Replacements in a minibinder against peptidase M52

The target is peptidase M52 from Actinomycetes.

Target sequence: MIVIGVGNELRRDDGAGPAVVEELRSRPLEGTTLAVSDGEPSRLLDLWAGADLAVVVDAVPSIGEPGRVRELGTVGDVASGTSSHALGLGVATRLGEALGRMPAALRIYLIEGADFGFGDGLSPRVVRAVTEVADRITALSREARC

Starting minibinder: HRSEESLETARRIVEIGERVLENPDDPGLTEEEIDFLRENFGIPYSEEDLTIYAREFYILHKYFGEDNEDLLEIIYDAFIEAVRSQ

Computed backbone of the complex, before any changes:
């Protein structure tokens, strides 16, 4: 399994994806590779091609409740684009499908953020969402065991 | 042929993206080049976003190999579909 935290740690809640990866580094996960990305399509393709499972964590502007965690159901939902990282992920999934460079399974978690301004630190509700997503990914790691 | 028109457009985006990557602080894009990117990527995008997208397109072109025109057309089609799907 590979986990890819997408975001920019210099943009407050846009650091939620990388923060999930940092939390997972402190956990005893077997068979799990951890990576961060700014959402650039060629790096995403390089990271996830040939993986049994790729889990992507990205942040999007909230439309209701900051800290809400959503899992995308389809690649088309990615292409709908709610942030600048959504374009890169949408391109990578389209190219991966067209060129046979997809993981065997792709799971995408979105964390709704409140503040994407320049600066360090996550909103309190996003901090809780980071732990929630890390817990879900930990559970996935245990289910993927042979 | 429609595929040849798409390739010419893609090659021009590659040339613009190369300059952006090589000169990130001042790529020297003309108003005509910005209008060209806007016509292809979409009207609602800022000049900054259009510049970023051209750079990302060039990086993809390099990743798949600069001389592979068949892949360039596939990359162009996927990229444009993603950008315009909003």
């Amino acid at each position: 399994m590979i986990v890819i935290g997408v975001g920019n740690e210099l943009r407050r809640d846009d650091g939620a994806g990388p923060a999930v990866v940092e939390e997972l580094r402190s956990r005893p996960l077997e068979g799990t590779t951890l990576a961060v990305s700014d959402g650039e399509p060629s790096r995403l393709l390089d990271l996830w091609a040939g993986a049994d499972l790729a889990v992507v964590v990205d942040a999007v502007p909230s439309i209701g409740e900051p800290g809400r965690v959503r899992e995308l159901g389809t690649v088309g939902d990615v292409a709908s684009g709610t942030s600048s990282h959504a374009l890169g992920l949408g391109v990578a999934t389209r190219l991966g499908e067209a060129l046979g460079r997809m993981p065997a399974a792709l799971r995408i978690y979105l964390i709704e953020g409140a503040d994407f301004g320049f600066g360090d630190g996550l909103s309190p509700r996003v901090v809780r969402a980071v732990t929630e997503v890390a817990d879900r990914i930990t559970a996935l790691s245990r289910e993927a065991r042979c | 042929h429609r595929s040849e028109e798409s390739l010419e457009t893609a090659r021009r985006i590659v040339e613009i993206g190369e300059r952006v990557l090589e000169n990130p602080d001042d790529p020297g894009l003309t108003e005509e080049e910005i209008d060209f990117l806007r016509e292809n990527f979409g009207i609602p995008y800022s000049e900054e976003d259009l510049t970023i997208y051209a750079r990302e397109f060039y990086i993809l072109h390099k990743y798949f190999g600069e001389d592979n025109e068949d892949l360039l057309e596939i990359i162009y089609d996927a990229f444009i579909e993603a950008v315009r799907s909003q």

All structures and effects on binding described here are computed estimates, and none has been tested by experiment.

1. The first mutant, p.Phe64Tyr/p.Ala82Met, comes out far behind the starting design in the prediction. In the starting binder, Phe64 of helix 3 rests against the target's Leu45, Leu99 and Arg101, while Ala82 of helix 4 fits against the target's Val91 and Arg94. The mutant cannot be placed reliably on the target, so its new contacts are unknown. A hydroxyl may be unwelcome among the leucines, or methionine may be too long for the space alanine occupies; either could account for the result. The starting design remains the incumbent, the best design so far.

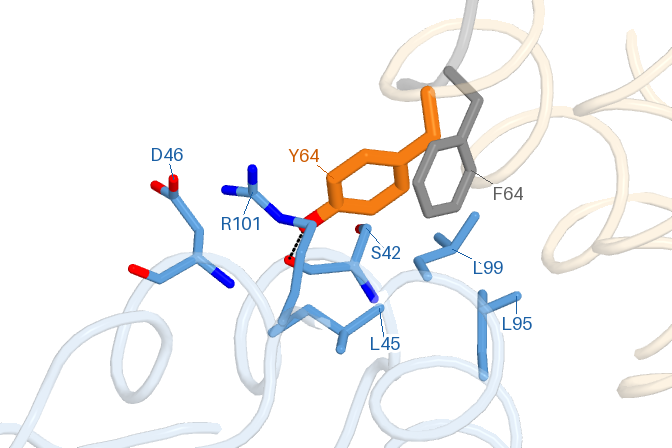
The p.Phe64Tyr replacement near the target's Leu45, Leu99 and Arg101, with the old side chain in gray, the new one in orange and target residues in blue. Dashes in these pictures mark polar contacts in a single prediction; the text goes by what most predictions agree on, which may be fewer bonds.

2. With p.Leu60Met/p.Ala82Gly, predicted affinity falls steeply. The binder's Leu60 lies against the target's Pro41, Ser42 and Leu95, a largely nonpolar patch suited to a compact, branched side chain. Methionine is more flexible, and glycine both removes the methyl group at position 82 and tends to weaken a helix. No dependable binding arrangement emerges, and the two effects cannot be separated. Neither replacement is kept.

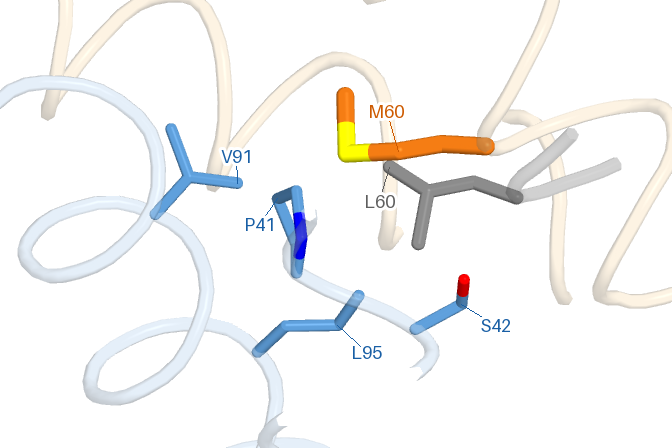
The p.Leu60Met replacement beside the target's Pro41, Ser42, Val91 and Leu95.

3. The mutant p.Ile74Lys/p.Glu81Leu ranks about level with the incumbent. On binder helix 4, Ile74 leans on the target's Leu99, whereas Lys74 only grazes Leu95 and Leu99; the binder's Leu71 now meets Leu99. Leu81 still lies along the target's Arg94 but cannot form the salt bridge that Glu81 makes. Binder contacts from Ile59 to target Glu40 and from Ala82 to Arg94 also lapse. Neither original side chain appears essential, but the incumbent stays.

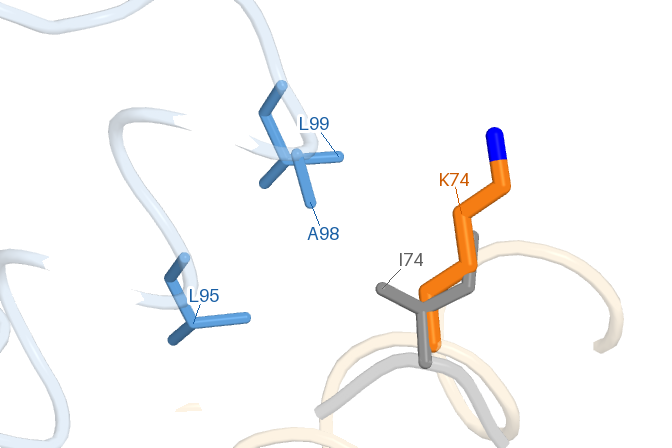
The p.Ile74Lys replacement near the target's Leu95, Ala98 and Leu99.

4. Predicted affinity is essentially unchanged by p.Glu81Gln/p.Gln86Ala. Gln81 keeps the shape of glutamate and its contact with the target's Arg94, but gives up the salt bridge. In the binder's terminal loop, Ala86 merely brushes the target's Ala79, as Gln86 does. A second mutant thus tolerates a neutral residue at 81, perhaps because an ion pair near solvent gains little over the hydration it displaces. The pair is not retained.

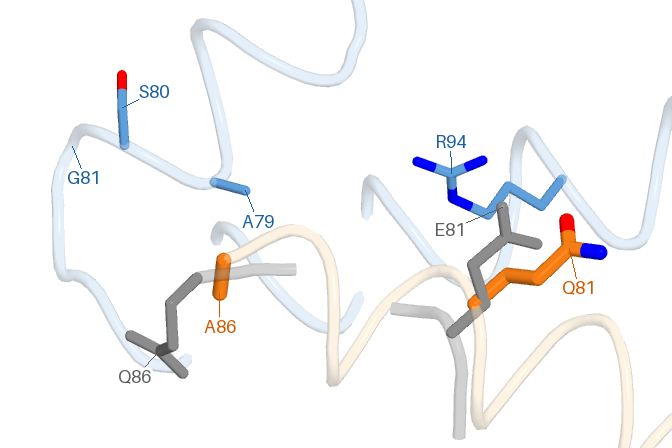
The p.Glu81Gln/p.Gln86Ala replacements with the target's Arg94 and Ala79 to Gly81.

5. The single replacement p.Ala78Met is expected to hurt binding. Ala78, on binder helix 4, sits against the target's Leu95, and methionine extends that contact to Ala98. Elsewhere the binder gains contacts with the target's Leu45 and Leu99, but Phe64 leaves target Arg101 and Ser85 loses its hydrogen bond to target Arg94. The larger side chain probably disturbs the seating of the helices, so added contact need not mean a better fit. Alanine stays.

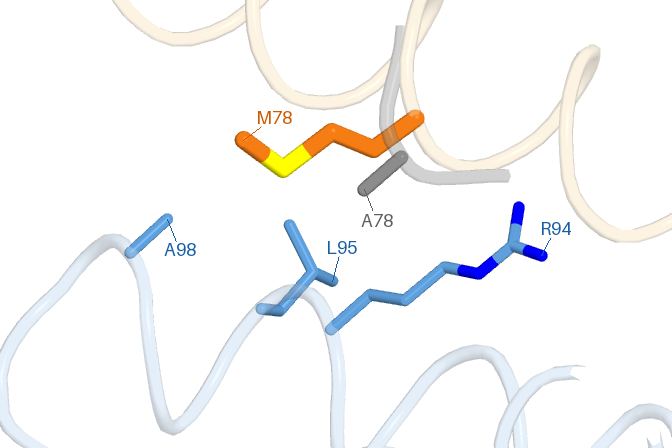
The p.Ala78Met replacement facing the target's Arg94, Leu95 and Ala98.

6. For p.Gln86Leu, the prediction shows no appreciable change. Where glutamine hardly reaches the target's Ala79, leucine contacts the target's Ala79, Ala86 and Leu87, and its backbone forms a hydrogen bond with that of Ala79. Meanwhile, the binder's Phe64 and Ala82 lose touch with the target's Arg101 and Arg94, respectively. These losses may cancel the gains, or a mobile chain end may simply contribute little. The incumbent stands.

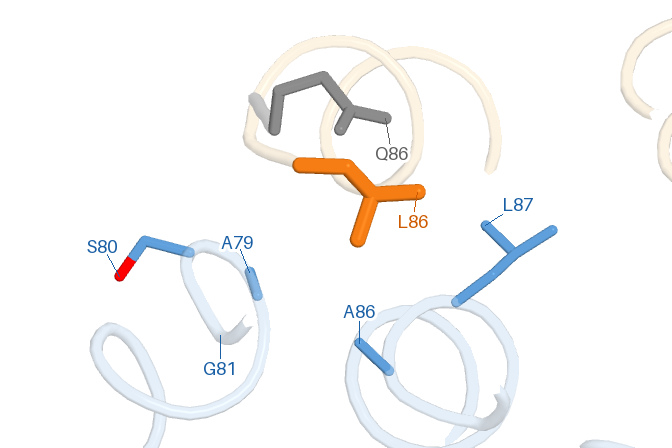
The p.Gln86Leu replacement among the target's Ala79, Ala86 and Leu87.

7. Predicted affinity rises with p.Ser85Asp. At the end of binder helix 4, Ser85 makes a hydrogen bond to the target's Arg94; aspartate turns this into a salt bridge, a natural pairing of carboxylate with guanidinium. The binder's Glu56 also comes against the target's Glu40 and Pro41, and its Leu71 against Leu99. The benefit could come from the charge pair or from this wider adjustment. This mutant becomes the incumbent.

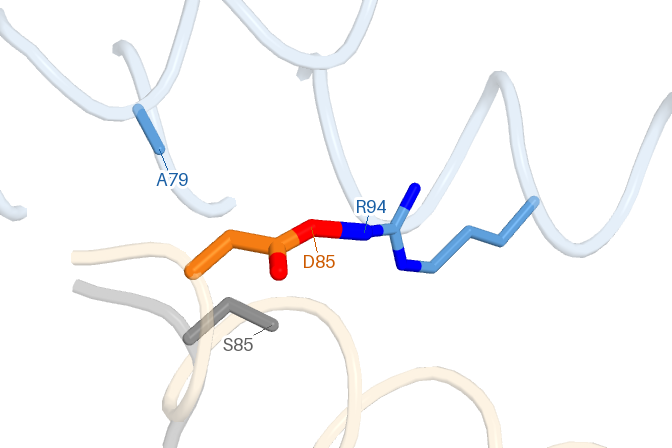
The p.Ser85Asp replacement with the target's Arg94 and Ala79.

8. The mutant p.Phe79Leu ranks far worse than the incumbent. Phe79, on binder helix 4, covers the target's Val91, and with leucine in its place the model finds no trustworthy position for the binder. Both side chains are hydrophobic, so the size or flat shape of the ring probably matters, whether for covering Val91 or for supporting the binder's own fold. Phenylalanine is kept.

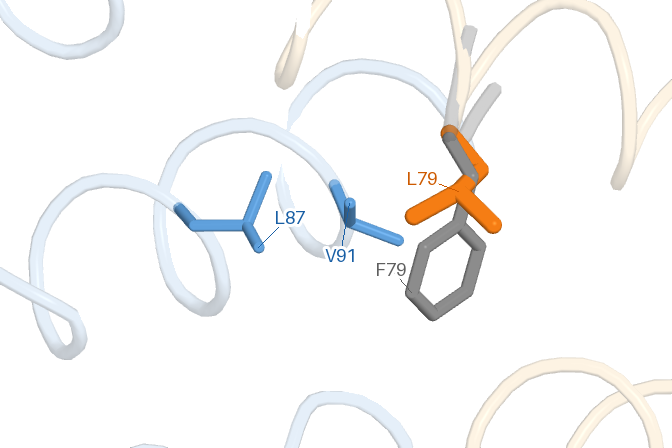
The p.Phe79Leu replacement near the target's Leu87 and Val91.

9. In the prediction, p.Asp85Ala comes out roughly even with the incumbent. Alanine gives up the salt bridge to the target's Arg94 and scarcely contacts that residue. The bridge alone is therefore an unconvincing explanation for the gain in mutant 7. Alanine favors a helix more than serine does, which might compensate, but the contacts do not settle the matter. Asp85 is carried forward.

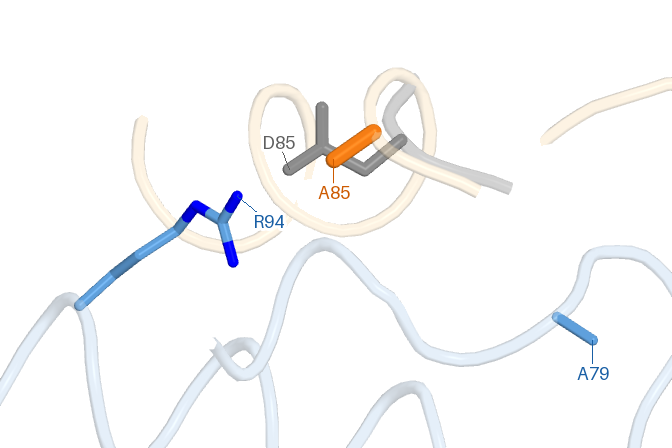
The p.Asp85Ala replacement with the target's Arg94 and Ala79.

10. Predicted affinity is much lower for p.Phe64Trp/p.Gln86Trp. In the incumbent, Phe64 nestles against the target's Leu45 and Leu99, while Gln86 touches target Ala79 and forms a hydrogen bond to the backbone of target Ser83. The mutant has no well-defined placement. Position 86 has tolerated smaller nonpolar residues, and both mutants that enlarge Phe64 fare badly, so crowding at 64 is plausible, though neither isolates it. Both replacements are dropped.

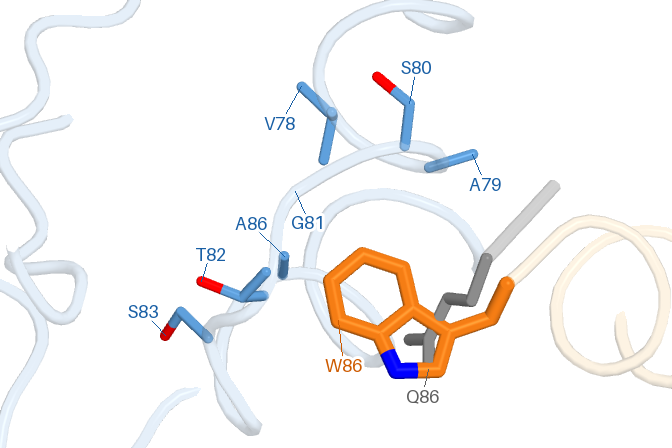
The p.Gln86Trp replacement beside the target segment from Val78 to Ser83.

11. The mutant p.Leu60Ile/p.Phe79Leu falls well behind in the prediction. Ile60 keeps contact with the target's Ser42 and gains Leu45, but gives up Pro41 and Leu95. Leu79 still touches the target's Val91. Along binder helix 3, Glu56 and Ile59 lose target Glu40, and Phe64 trades target Leu99 for Ser42. Branching close to the backbone may shift this helix, but p.Phe79Leu is already very costly alone, so the share of isoleucine is unknown. The incumbent is unchanged.

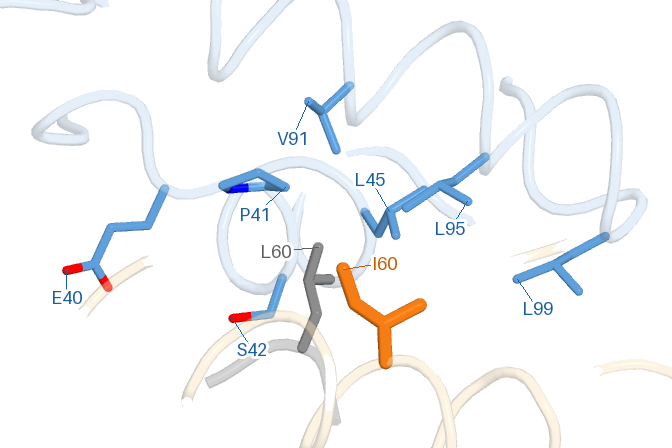
The p.Leu60Ile replacement among the target's Pro41, Ser42, Leu45 and Leu95.

12. Together, p.Tyr63Arg/p.Ile74Lys are expected to help binding. On binder helix 3, Tyr63 lies against the target's Ser42, whereas Arg63 forms a salt bridge with target Asp46, supplying a countercharge that tyrosine lacks. Lys74, like Ile74 in the incumbent, only skims the target's Leu95 and Ala98. The binder's Ile59 loses contact with target Glu40. The new bridge is the likelier source of the gain, although Arg63 is never tested alone. Both replacements enter the incumbent.

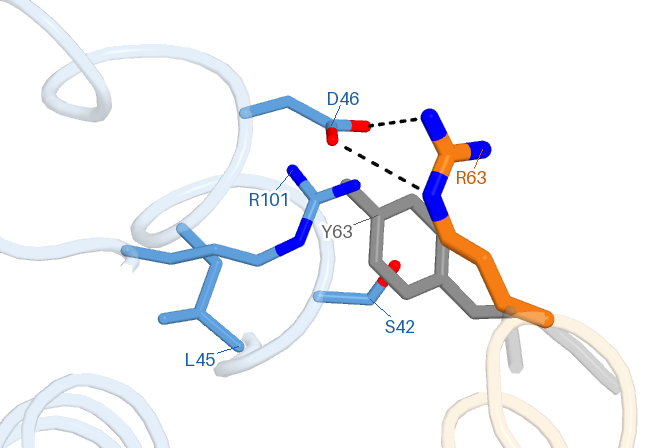
The p.Tyr63Arg replacement near the target's Ser42, Asp46 and Arg101.

13. With p.Phe79Gly, predicted affinity drops sharply. Glycine removes the whole side chain that covers the target's Val91 and may also loosen binder helix 4; the complex can no longer be modeled with any certainty. Taken with the leucine mutants, this suggests that position 79 needs a large hydrophobic group. Phe79 stays.

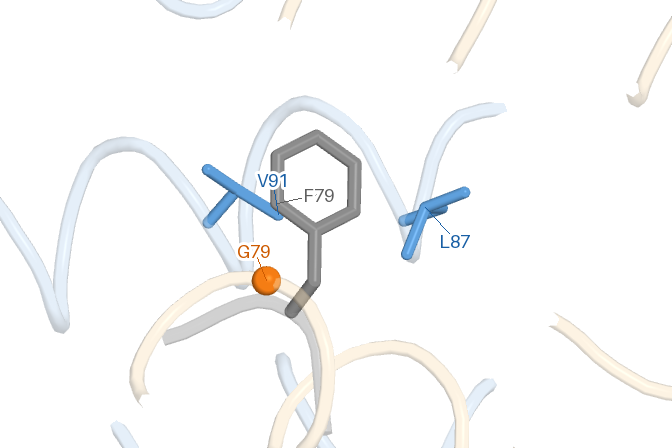
The p.Phe79Gly replacement opposite the target's Leu87 and Val91.

14. The replacement p.Pro27Ala leaves the ranking much as it is. Position 27 lies in a binder loop, and neither proline nor alanine makes a lasting contact with the target. The loop apparently tolerates the loss of proline's rigidity, and the incumbent is retained.

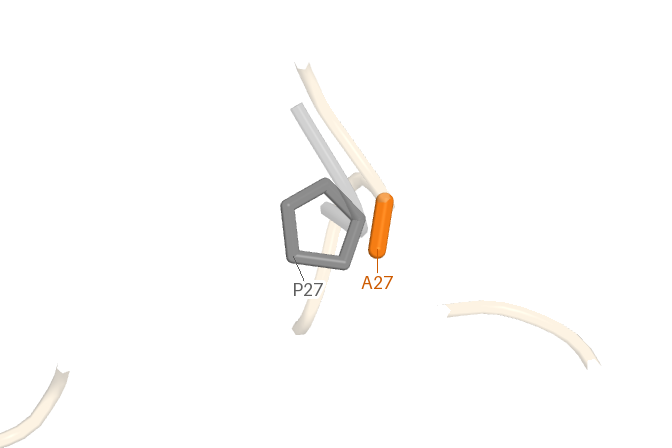
The p.Pro27Ala replacement, with no target residue close enough to be drawn.

15. The mutant p.Glu56Arg/p.Val83Ala comes out ahead in the prediction. On binder helix 3, Glu56 rests on the target's Glu40 and Pro41, placing a negative charge beside an acidic loop. Arg56 keeps those contacts and adds a salt bridge to target Asp38 and hydrogen bonds to the target backbone at Asp38, Gly39 and Ser84. The binder's Ile59 also regains Glu40. On helix 4, Ala83 retains little of valine's contact with target Leu87. Arginine's complementary charge and multiple hydrogen-bond donors probably explain the gain, but the replacements are not separated. Both are carried forward.

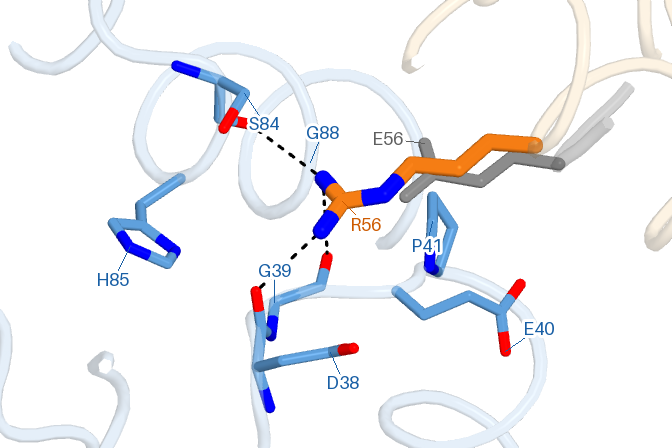
The p.Glu56Arg replacement with the target's Asp38, Gly39, Glu40, Pro41 and Ser84.

16. The mutant p.Ile52Phe ranks much worse. On binder helix 3, isoleucine and phenylalanine both lie against the target's Ser84, so the contacts do not explain the decline. The ring may fit poorly in a space that suits isoleucine. Ile52 is kept.

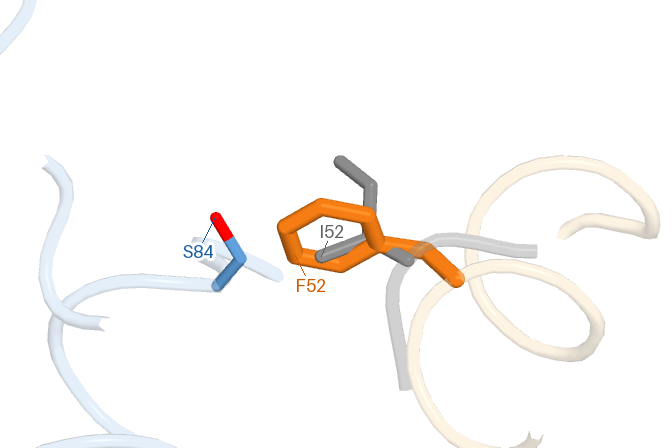
The p.Ile52Phe replacement beside the target's Ser84.

The best design overall is mutant 15, which differs from the start by p.Glu56Arg/p.Tyr63Arg/p.Ile74Lys/p.Val83Ala/p.Ser85Asp. It ranks far better than the starting design in the prediction, and its interface is modeled with confidence.

Final minibinder: HRSEESLETARRIVEIGERVLENPDDPGLTEEEIDFLRENFGIPYSEEDLTIYARRFYILHKRFGEDNEDLLEKIYDAFIEAARDQ

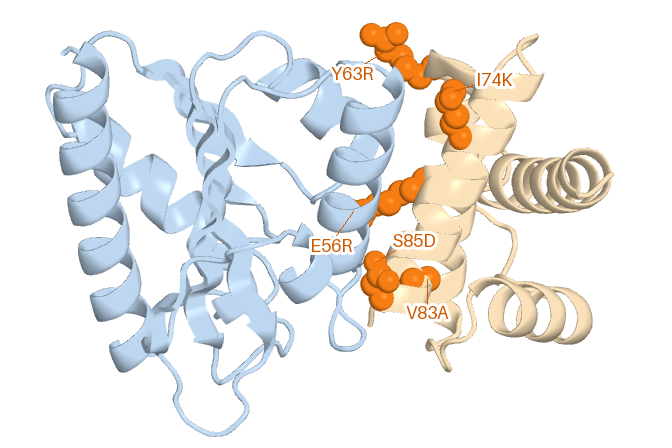
The final complex, with the target in pale blue, the binder in pale orange and side chains that differ from the start as orange spheres.

Against this target, the predictions favor a closely fitted hydrophobic center on binder helices 3 and 4. Leu60, Phe64, Leu71 and Ile75 cover the target's Pro41, Leu45, Leu95 and Leu99, while Tyr53 meets target Leu87. The clearest preferences are for phenylalanine at 79 over target Val91, alanine at 78 against target Leu95, and isoleucine at 52 beside target Ser84. Keeping Leu60, Phe64 and Ala82 is also favored, though that evidence comes only from paired replacements.

Around this center, the predictions favor designs with arginine at binder positions 56 and 63, facing the target's Asp38 and Asp46, even though Arg63 also lies near the like-charged target Arg101. Asp85 ranks better than serine beside target Arg94, but neither its salt bridge nor that of Glu81 appears indispensable. Binder positions 27, 74 and 86 allow some variation. The changes to avoid, as modeled, are shrinking Phe79 and adding bulk at 52 or 78, and possibly at 64 or 82.